# Shaping a nanobody against a DUF7344 domain

The target is a DUF7344 domain-containing protein from Halomicroarcula laminariae: MTDQAIGYGPLFSVLAHPRRRALVVLLAIAPEGSLDLATAAHVLAVLEDGSGVSTKQVRNVRTSLKRSHQAPLQTADIVEYGTSRLERGPRFGAAVRAIAHAAEKPQTQQ

The starting binder is a nanobody (VHH): QVQLVESGGGLVQAGGSLRLSCAASGSNLGSYITGWYRQAPGKQRELVAAIIGGVPIAYADSVKGRFTLSRDNAKNTVYLQMNSLKPEDTAVYYCNVVSDSEYWGQGTQVTVSS

Predicted structure:
């Protein structure tokens, strides 16, 4: 079986990371359905650390988006990485539904 | 396949309030990110507020503390409560939902007179 047969297990595993969920949300609300990588890093840094983030904090997030998050998000077909822009991938909708579903079902304790 | 009907727009004096509604048919809004956007004449469309499931996730800086987003699951409707309205809030307001596909309403005019 090749990597083309990605089931729901990888989707849930990839989306366990809060930064990846936040990135999916940002791409959903982006006016063009795409987002420049530097902008994504800045917005994510603000969401995580509050207002007044330093240039270094933004750079650290941008590096992480490339080094830690790119492979999982691209392999799961959730996000497409271009040279400087992020786009919605073929399974972007499934990622949105998974996040929305989790936000609606707080009854599952622990 | 999803149809969105916006309502609640109109003319209001500065300081007043309006409640916009985005009612959906064809699918449950709980599976989508729902956003309110606005566009004034000659300006770019901008995000006003967004909600995923039942959780508000974003507000434009210009509306924080004045606008509140909520969802009524039973009515399959997302509301934008707009308080302390200002003339600069004058725009056509659009509802948008995103999941597998993206859907837009036709818009509702909000006019705030001074």

The site is mostly helical. Target Val25, Ala28, Ile29, Val96, Ile99, Ala100 and Ala103 offer a nonpolar surface, while target Arg88, Arg97 and Glu104 supply charges. The nanobody meets it with all three binding loops (CDR1 to CDR3) and part of its framework. Numbering is sequential along each chain, not by an antibody scheme.

None of these binders has been made or assayed, so all structures and binding effects are predictions. Each step modifies the current lead, the best design so far.

## The contact loops

Step 1 changes glycine 30 to serine and serine 99 to glycine, and the predicted effect is positive. Ser30 rests against target Glu104, which glycine only grazes. Gly99 keeps light contact with target Phe92, Gly93 and Val96 but no longer reaches Arg97. Added packing, relieved crowding or both may account for the gain. Both substitutions are carried forward.

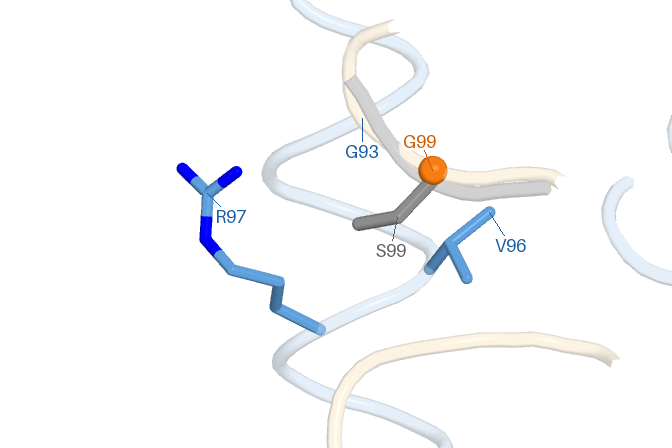
Serine 99 (gray) to glycine (orange), beside target Gly93, Val96 and Arg97 (blue). In every panel, a dashed line is a polar contact in that particular model; the text follows the consensus of the predictions, so the two can differ.

Step 2, isoleucine 52 to tryptophan with aspartate 100 to serine, is predicted to weaken binding greatly. In the lead, Ile52 lies against target Ile99 and Ala100, and Asp100 forms a salt bridge with target Arg97. The variant has no reliable pose, so we can only infer that the indole is too large or the charge is missed.

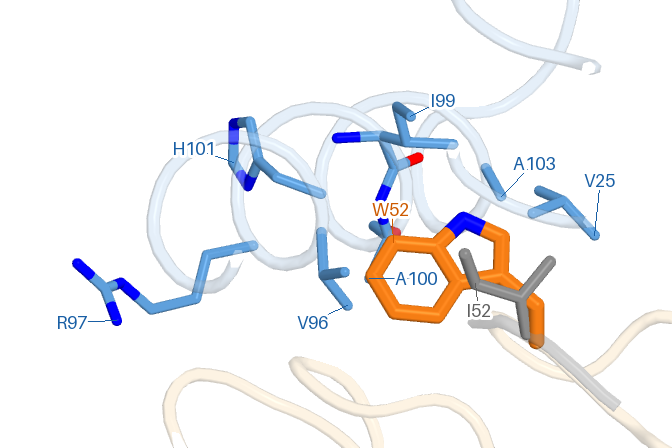
Isoleucine 52 to tryptophan, overlaid on the lead's pose near target Ile99 and Ala100.

Step 3 takes glycine 53 to phenylalanine and glycine 99 to methionine, and predicted affinity decreases sharply. Gly53 skims target Ala100 and Glu104, much as Gly99 skims target Gly93 and Val96. The model cannot place the variant with confidence. Light contact at a glycine need not mean there is room for a side chain.

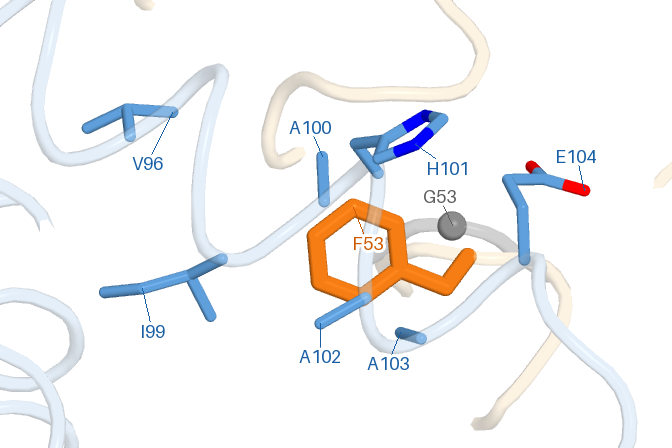
Glycine 53 to phenylalanine, overlaid on the lead's pose near target Ala100 and Glu104.

Step 4, isoleucine 52 to tyrosine with glycine 99 to asparagine, is far inferior by the score. No dependable complex emerges. An aromatic ring may fit poorly against target Ile99 and Ala100, or the new amide may crowd target Val96.

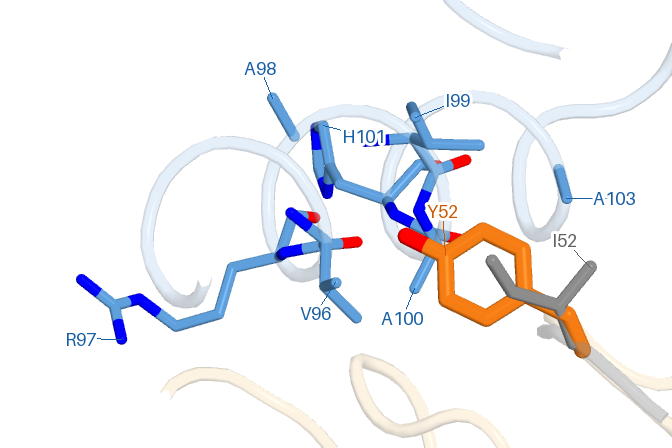
Isoleucine 52 to tyrosine, overlaid on the lead's pose near target Val96, Ile99 and Ala100.

In step 5, changing tyrosine 32 to aspartate and aspartate 100 to alanine has a strongly negative predicted effect. Alanine cannot keep the salt bridge to target Arg97, and a charge replaces a ring that brushes nonpolar target Val96 and Ala100. Either could be costly, although the new geometry is uncertain.

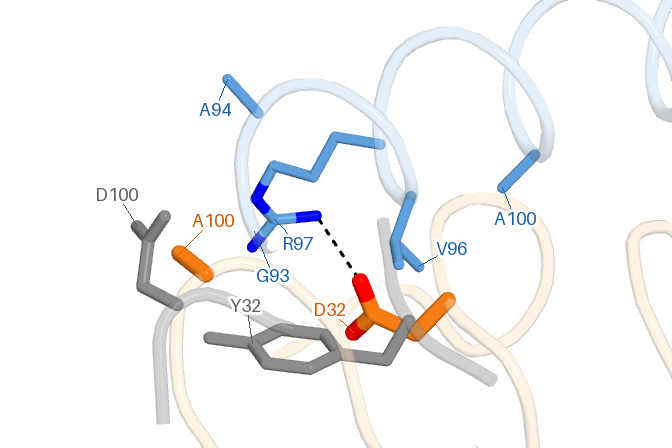
Aspartate 100 to alanine and tyrosine 32 to aspartate, with target Val96, Arg97 and Ala100.

Step 6 pairs glycine 53 to arginine with valine 55 to leucine and is predicted to impair binding severely. Arginine might seem a partner for nearby target Glu104, and leucine might extend Val55's faint contact with target Ala103, yet no convincing pose results. Lack of space at binder position 53 is one possible reason.

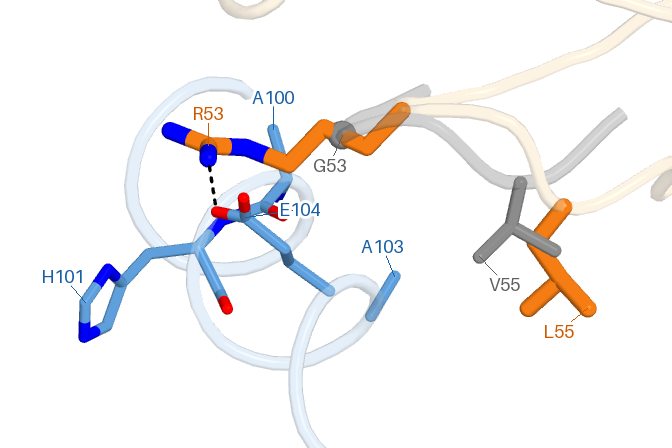
Glycine 53 to arginine and valine 55 to leucine, with target Ala103 and Glu104.

## The nonpolar surface around target Ala28 and Ala100

Step 7 changes isoleucine 33 to asparagine, alanine 50 to phenylalanine and aspartate 100 to glutamate. Predicted affinity decreases steeply, and the binding mode is unresolved. Ile33 covers target Val25, Ala28 and Val96, an unpromising setting for an amide. Phenylalanine may also crowd target Ile29, while glutamate keeps the charge but alters the reach toward target Arg97.

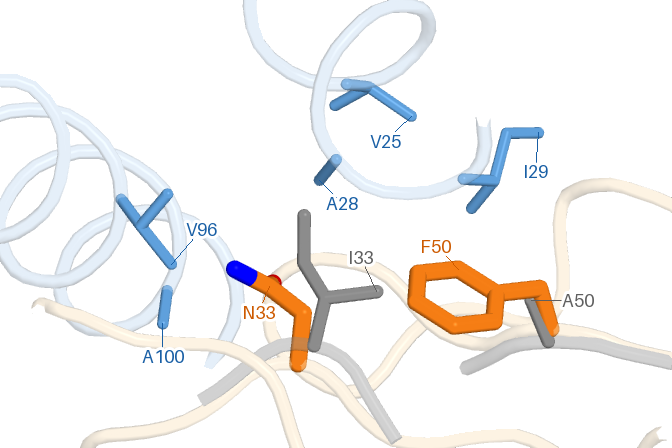
Isoleucine 33 to asparagine and alanine 50 to phenylalanine, overlaid on the lead's pose near target Val25, Ala28 and Ile29.

Step 8, valine 98 to leucine with glutamate 102 to valine, is predicted to weaken binding greatly. Val98 sits on target Ala28, and Glu102 forms a salt bridge with target Arg88. With no trustworthy pose, both the altered shape and the missing charge remain suspects.

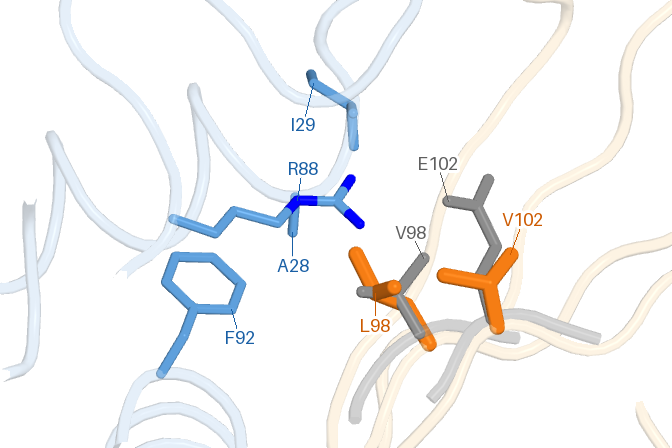
Valine 98 to leucine and glutamate 102 to valine, overlaid on the lead's pose near target Ala28 and Arg88.

Step 9 combines isoleucine 52 to valine with valine 98 to leucine and is far inferior by the score. Both are conservative, but the variant finds no clear placement. Less reach toward target Ile99, or more bulk over target Ala28, may spoil a close fit.

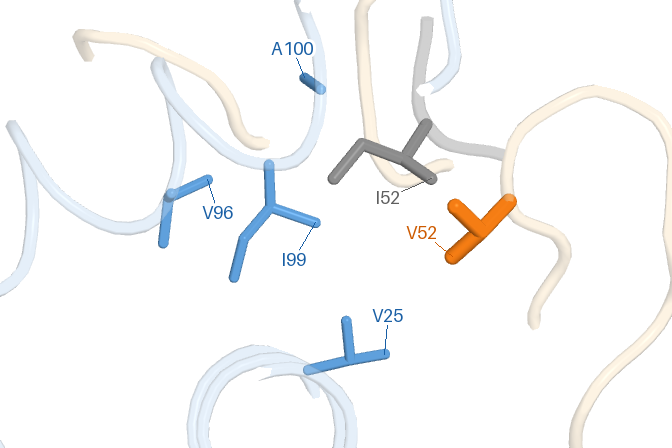
Isoleucine 52 to valine, with target Ile99 and Ala100.

For step 10, glycine 53 to tyrosine and aspartate 100 to asparagine, the predicted effect is strongly negative. The pose is uncertain. Tyrosine may collide with the helix at target Ala100, and asparagine, although shaped like aspartate, offers target Arg97 no countercharge.

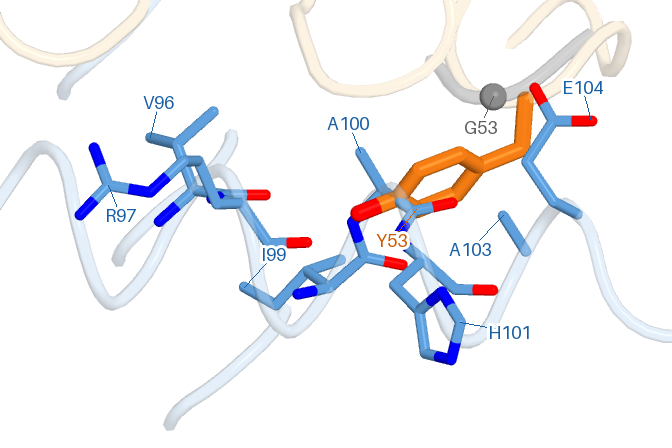
Glycine 53 to tyrosine, overlaid on the lead's pose near target Ala100 and Glu104.

## Along the helix bearing target Arg97 and His101

Step 11 changes serine 31 to aspartate and tyrosine 103 to phenylalanine, and predicted affinity increases. Asp31 retains the packing against target Arg97, whose charge it complements, and adds a hydrogen bond to target His101. Neither ring at binder position 103 makes a lasting target contact, so Asp31 is the likelier contributor, though it is not tested alone. Both join the lead.

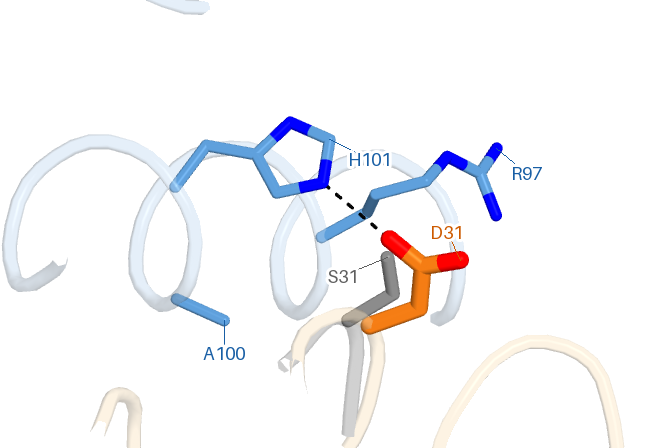
Serine 31 to aspartate, with target Arg97 and His101.

Step 12 takes asparagine 28 to threonine, isoleucine 33 to valine and valine 55 to isoleucine, and is predicted to strengthen binding. The longer Ile55 turns a glancing contact with target Ala103 into packing. Val33 keeps target Ala28 but gives up packing against Val25 and Val96, and binder position 28 has no consistent contact before or after. The gain at target Ala103 may outweigh those losses. All three substitutions are kept.

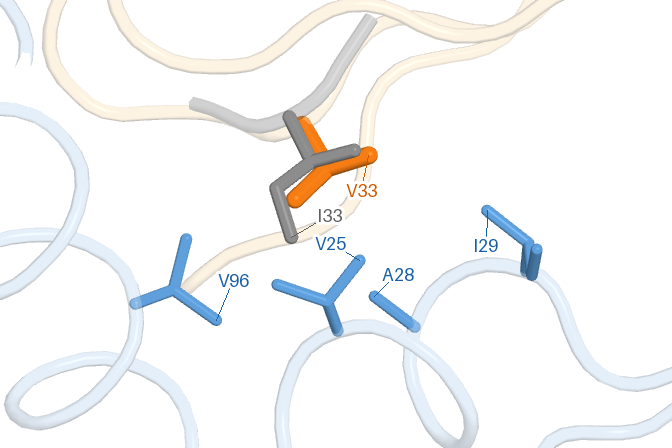
Isoleucine 33 to valine, with target Val25, Ala28 and Val96.

Step 13, serine 30 to isoleucine with glycine 99 to glutamate, is far inferior to this new lead by the score. No firm pose is found, but both look mismatched: a hydrophobic group beside target Glu104, and a bulky acid near target Phe92 and Val96.

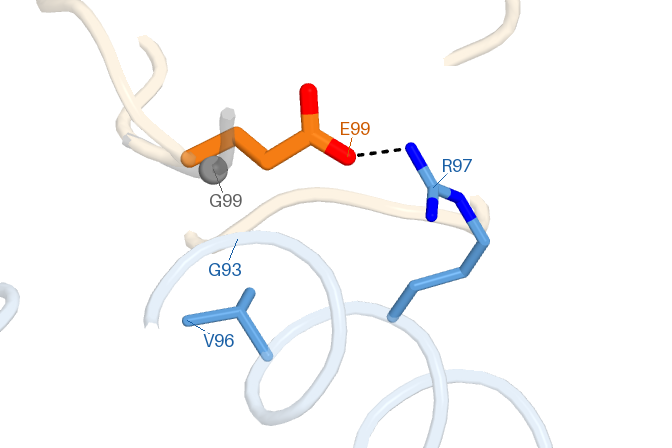
Glycine 99 to glutamate, with target Gly93, Val96 and Arg97.

In step 14, tyrosine 32 to histidine and glycine 53 to leucine are together predicted to impair binding severely. Tyr32 grazes target Val96, and Gly53 lies near target Ala100, Ala103 and Glu104. The variant cannot be positioned reliably, which again fits a shortage of room at binder position 53 without clearing histidine.

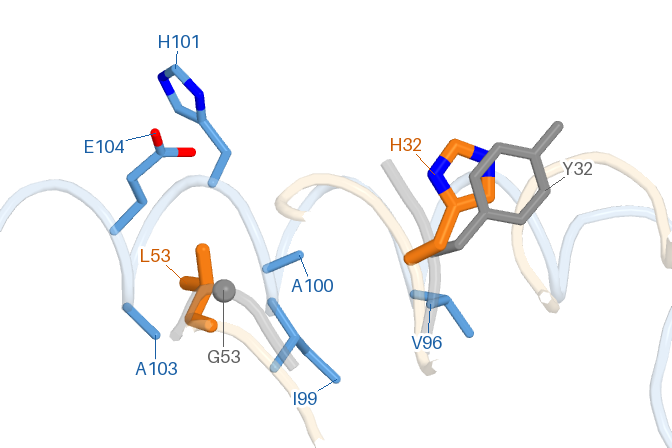
Glycine 53 to leucine and tyrosine 32 to histidine, with target Val96, Ala100 and Glu104.

## CDR3 and the target arginines

Step 15 changes serine 30 to glycine, valine 98 to leucine and glutamate 102 to aspartate, and predicted affinity decreases sharply. These remove the side chain against target Glu104, reshape the one on target Ala28 and shorten the acid reaching target Arg88. No credible pose helps separate their effects.

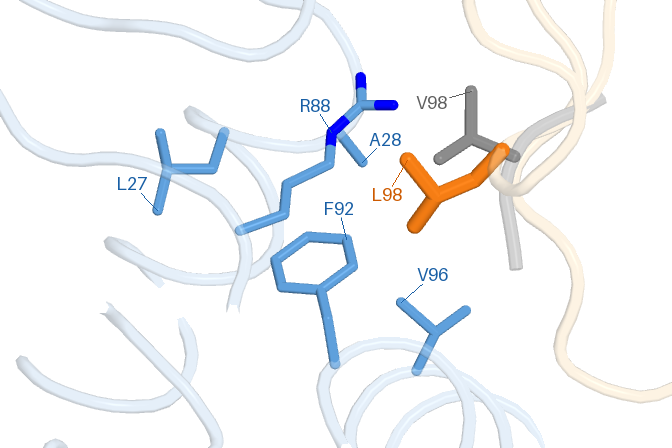
Valine 98 to leucine, overlaid on the lead's pose near target Ala28 and Phe92.

Step 16, valine 98 to tyrosine with glycine 99 to leucine, has a large negative predicted effect. The complex is poorly defined, plausibly because two enlarged neighbours cannot fit where CDR3 approaches target Ala28, Phe92 and Val96.

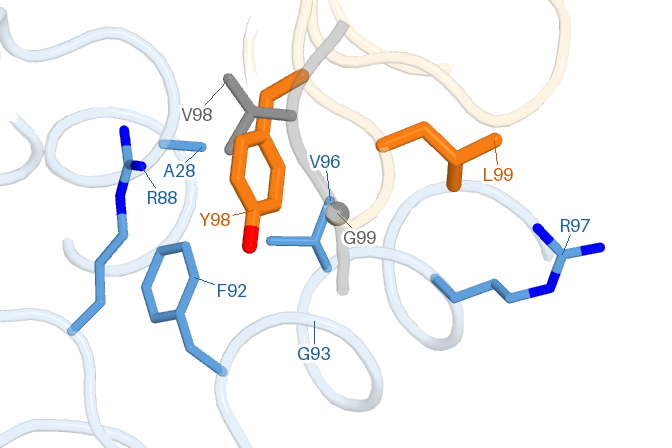
Valine 98 to tyrosine and glycine 99 to leucine, with target Ala28, Phe92 and Val96.

Step 17 takes valine 98 to isoleucine, aspartate 100 to glutamine and glutamate 102 to asparagine, and is predicted to weaken binding. Ile98 still rests on target Ala28, but Val33 no longer does. Gln100 lies against target Gly93 and makes backbone-mediated hydrogen bonds with target Arg88, Gly89, Phe92 and Gly93, while Asn102 hydrogen-bonds to target Arg88. These neutral interactions apparently do not repay the loss of packing and both CDR3 salt bridges.

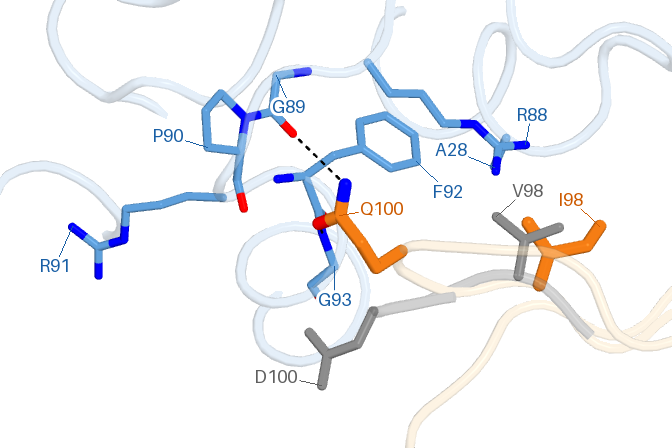
Aspartate 100 to glutamine and valine 98 to isoleucine, with target Ala28, Arg88 and Gly93.

## CDR1 and its neighbours

Step 18, aspartate 31 to arginine with aspartate 100 to glycine, is inferior by the score. Arg31 still contacts target Arg97 but brings a like charge close and loses the hydrogen bond to target His101. Gly100 merely brushes target Gly93, with no salt bridge. Target Arg97 thus loses both acidic partners, a likely source of the penalty.

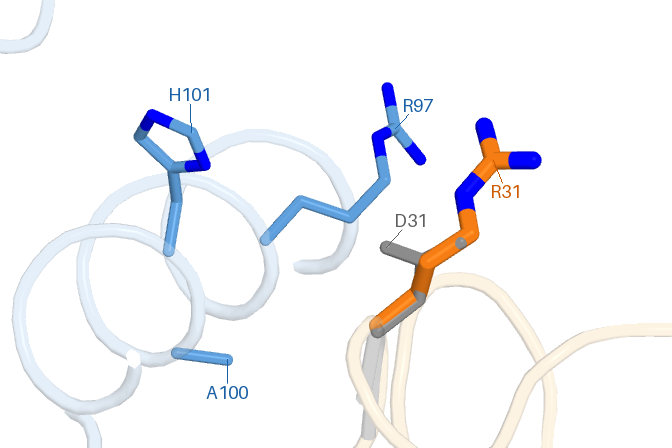
Aspartate 31 to arginine, with target Arg97 and His101.

Step 19 changes serine 30 to aspartate and valine 33 to alanine, and predicted affinity decreases greatly. Asp30 puts a negative charge beside target Glu104, and Ala33 only skims target Ala28 and Val96. Binder Tyr37 gains packing against target Pro31, seemingly too little to offset repulsion and a looser fit.

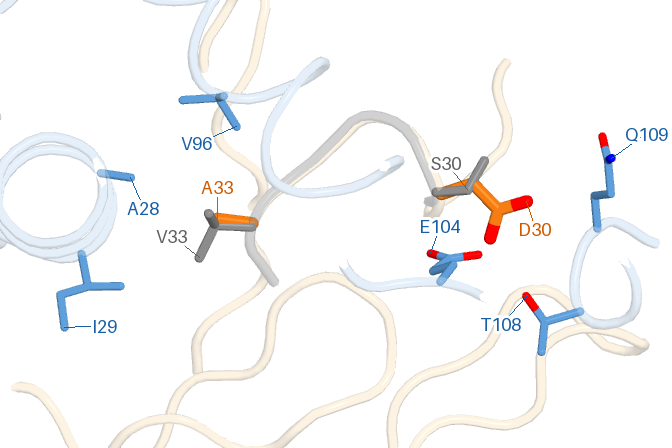
Serine 30 to aspartate and valine 33 to alanine, with target Ala28, Val96 and Glu104.

## The whole interface

The best design is the lead from step 12, far superior to the start by the score and modelled with a confident interface: QVQLVESGGGLVQAGGSLRLSCAASGSTLSDYVTGWYRQAPGKQRELVAAIIGGIPIAYADSVKGRFTLSRDNAKNTVYLQMNSLKPEDTAVYYCNVVGDSEFWGQGTQVTVSS

It carries Thr28, Ser30, Asp31, Val33, Ile55, Gly99 and Phe103 from steps 1, 11 and 12.

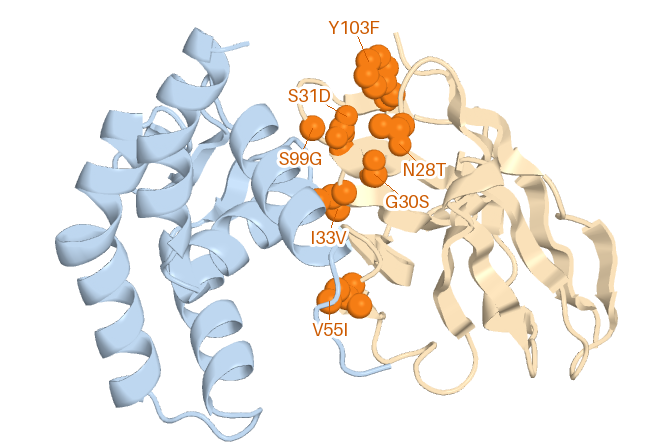
The final complex, with the target pale blue, the binder pale orange and side chains that differ from the start as orange spheres.

The predictions favor closely fitted aliphatic side chains on the nonpolar surface: Val33 and Val98 on target Ala28, Leu47 on target Ile29, Ile52 on target Ile99 and Ala100, and Ile55 on target Ala103. Binder Tyr37 adds a hydrogen bond to the backbone of target Ile29.

They also favor complementary polar partners: Asp100 for target Arg97, Asp31 for target Arg97 and His101, Glu102 for target Arg88, and Arg71 with a small, neutral Ser30 for target Glu104.

They disfavor replacing binder Gly53 or Gly99, enlarging Val98, putting aromatic rings at position 52, neutralizing the CDR3 acids, and placing like charges beside target Arg97 or Glu104. Because every step combines substitutions, these preferences are inferred from patterns across variants.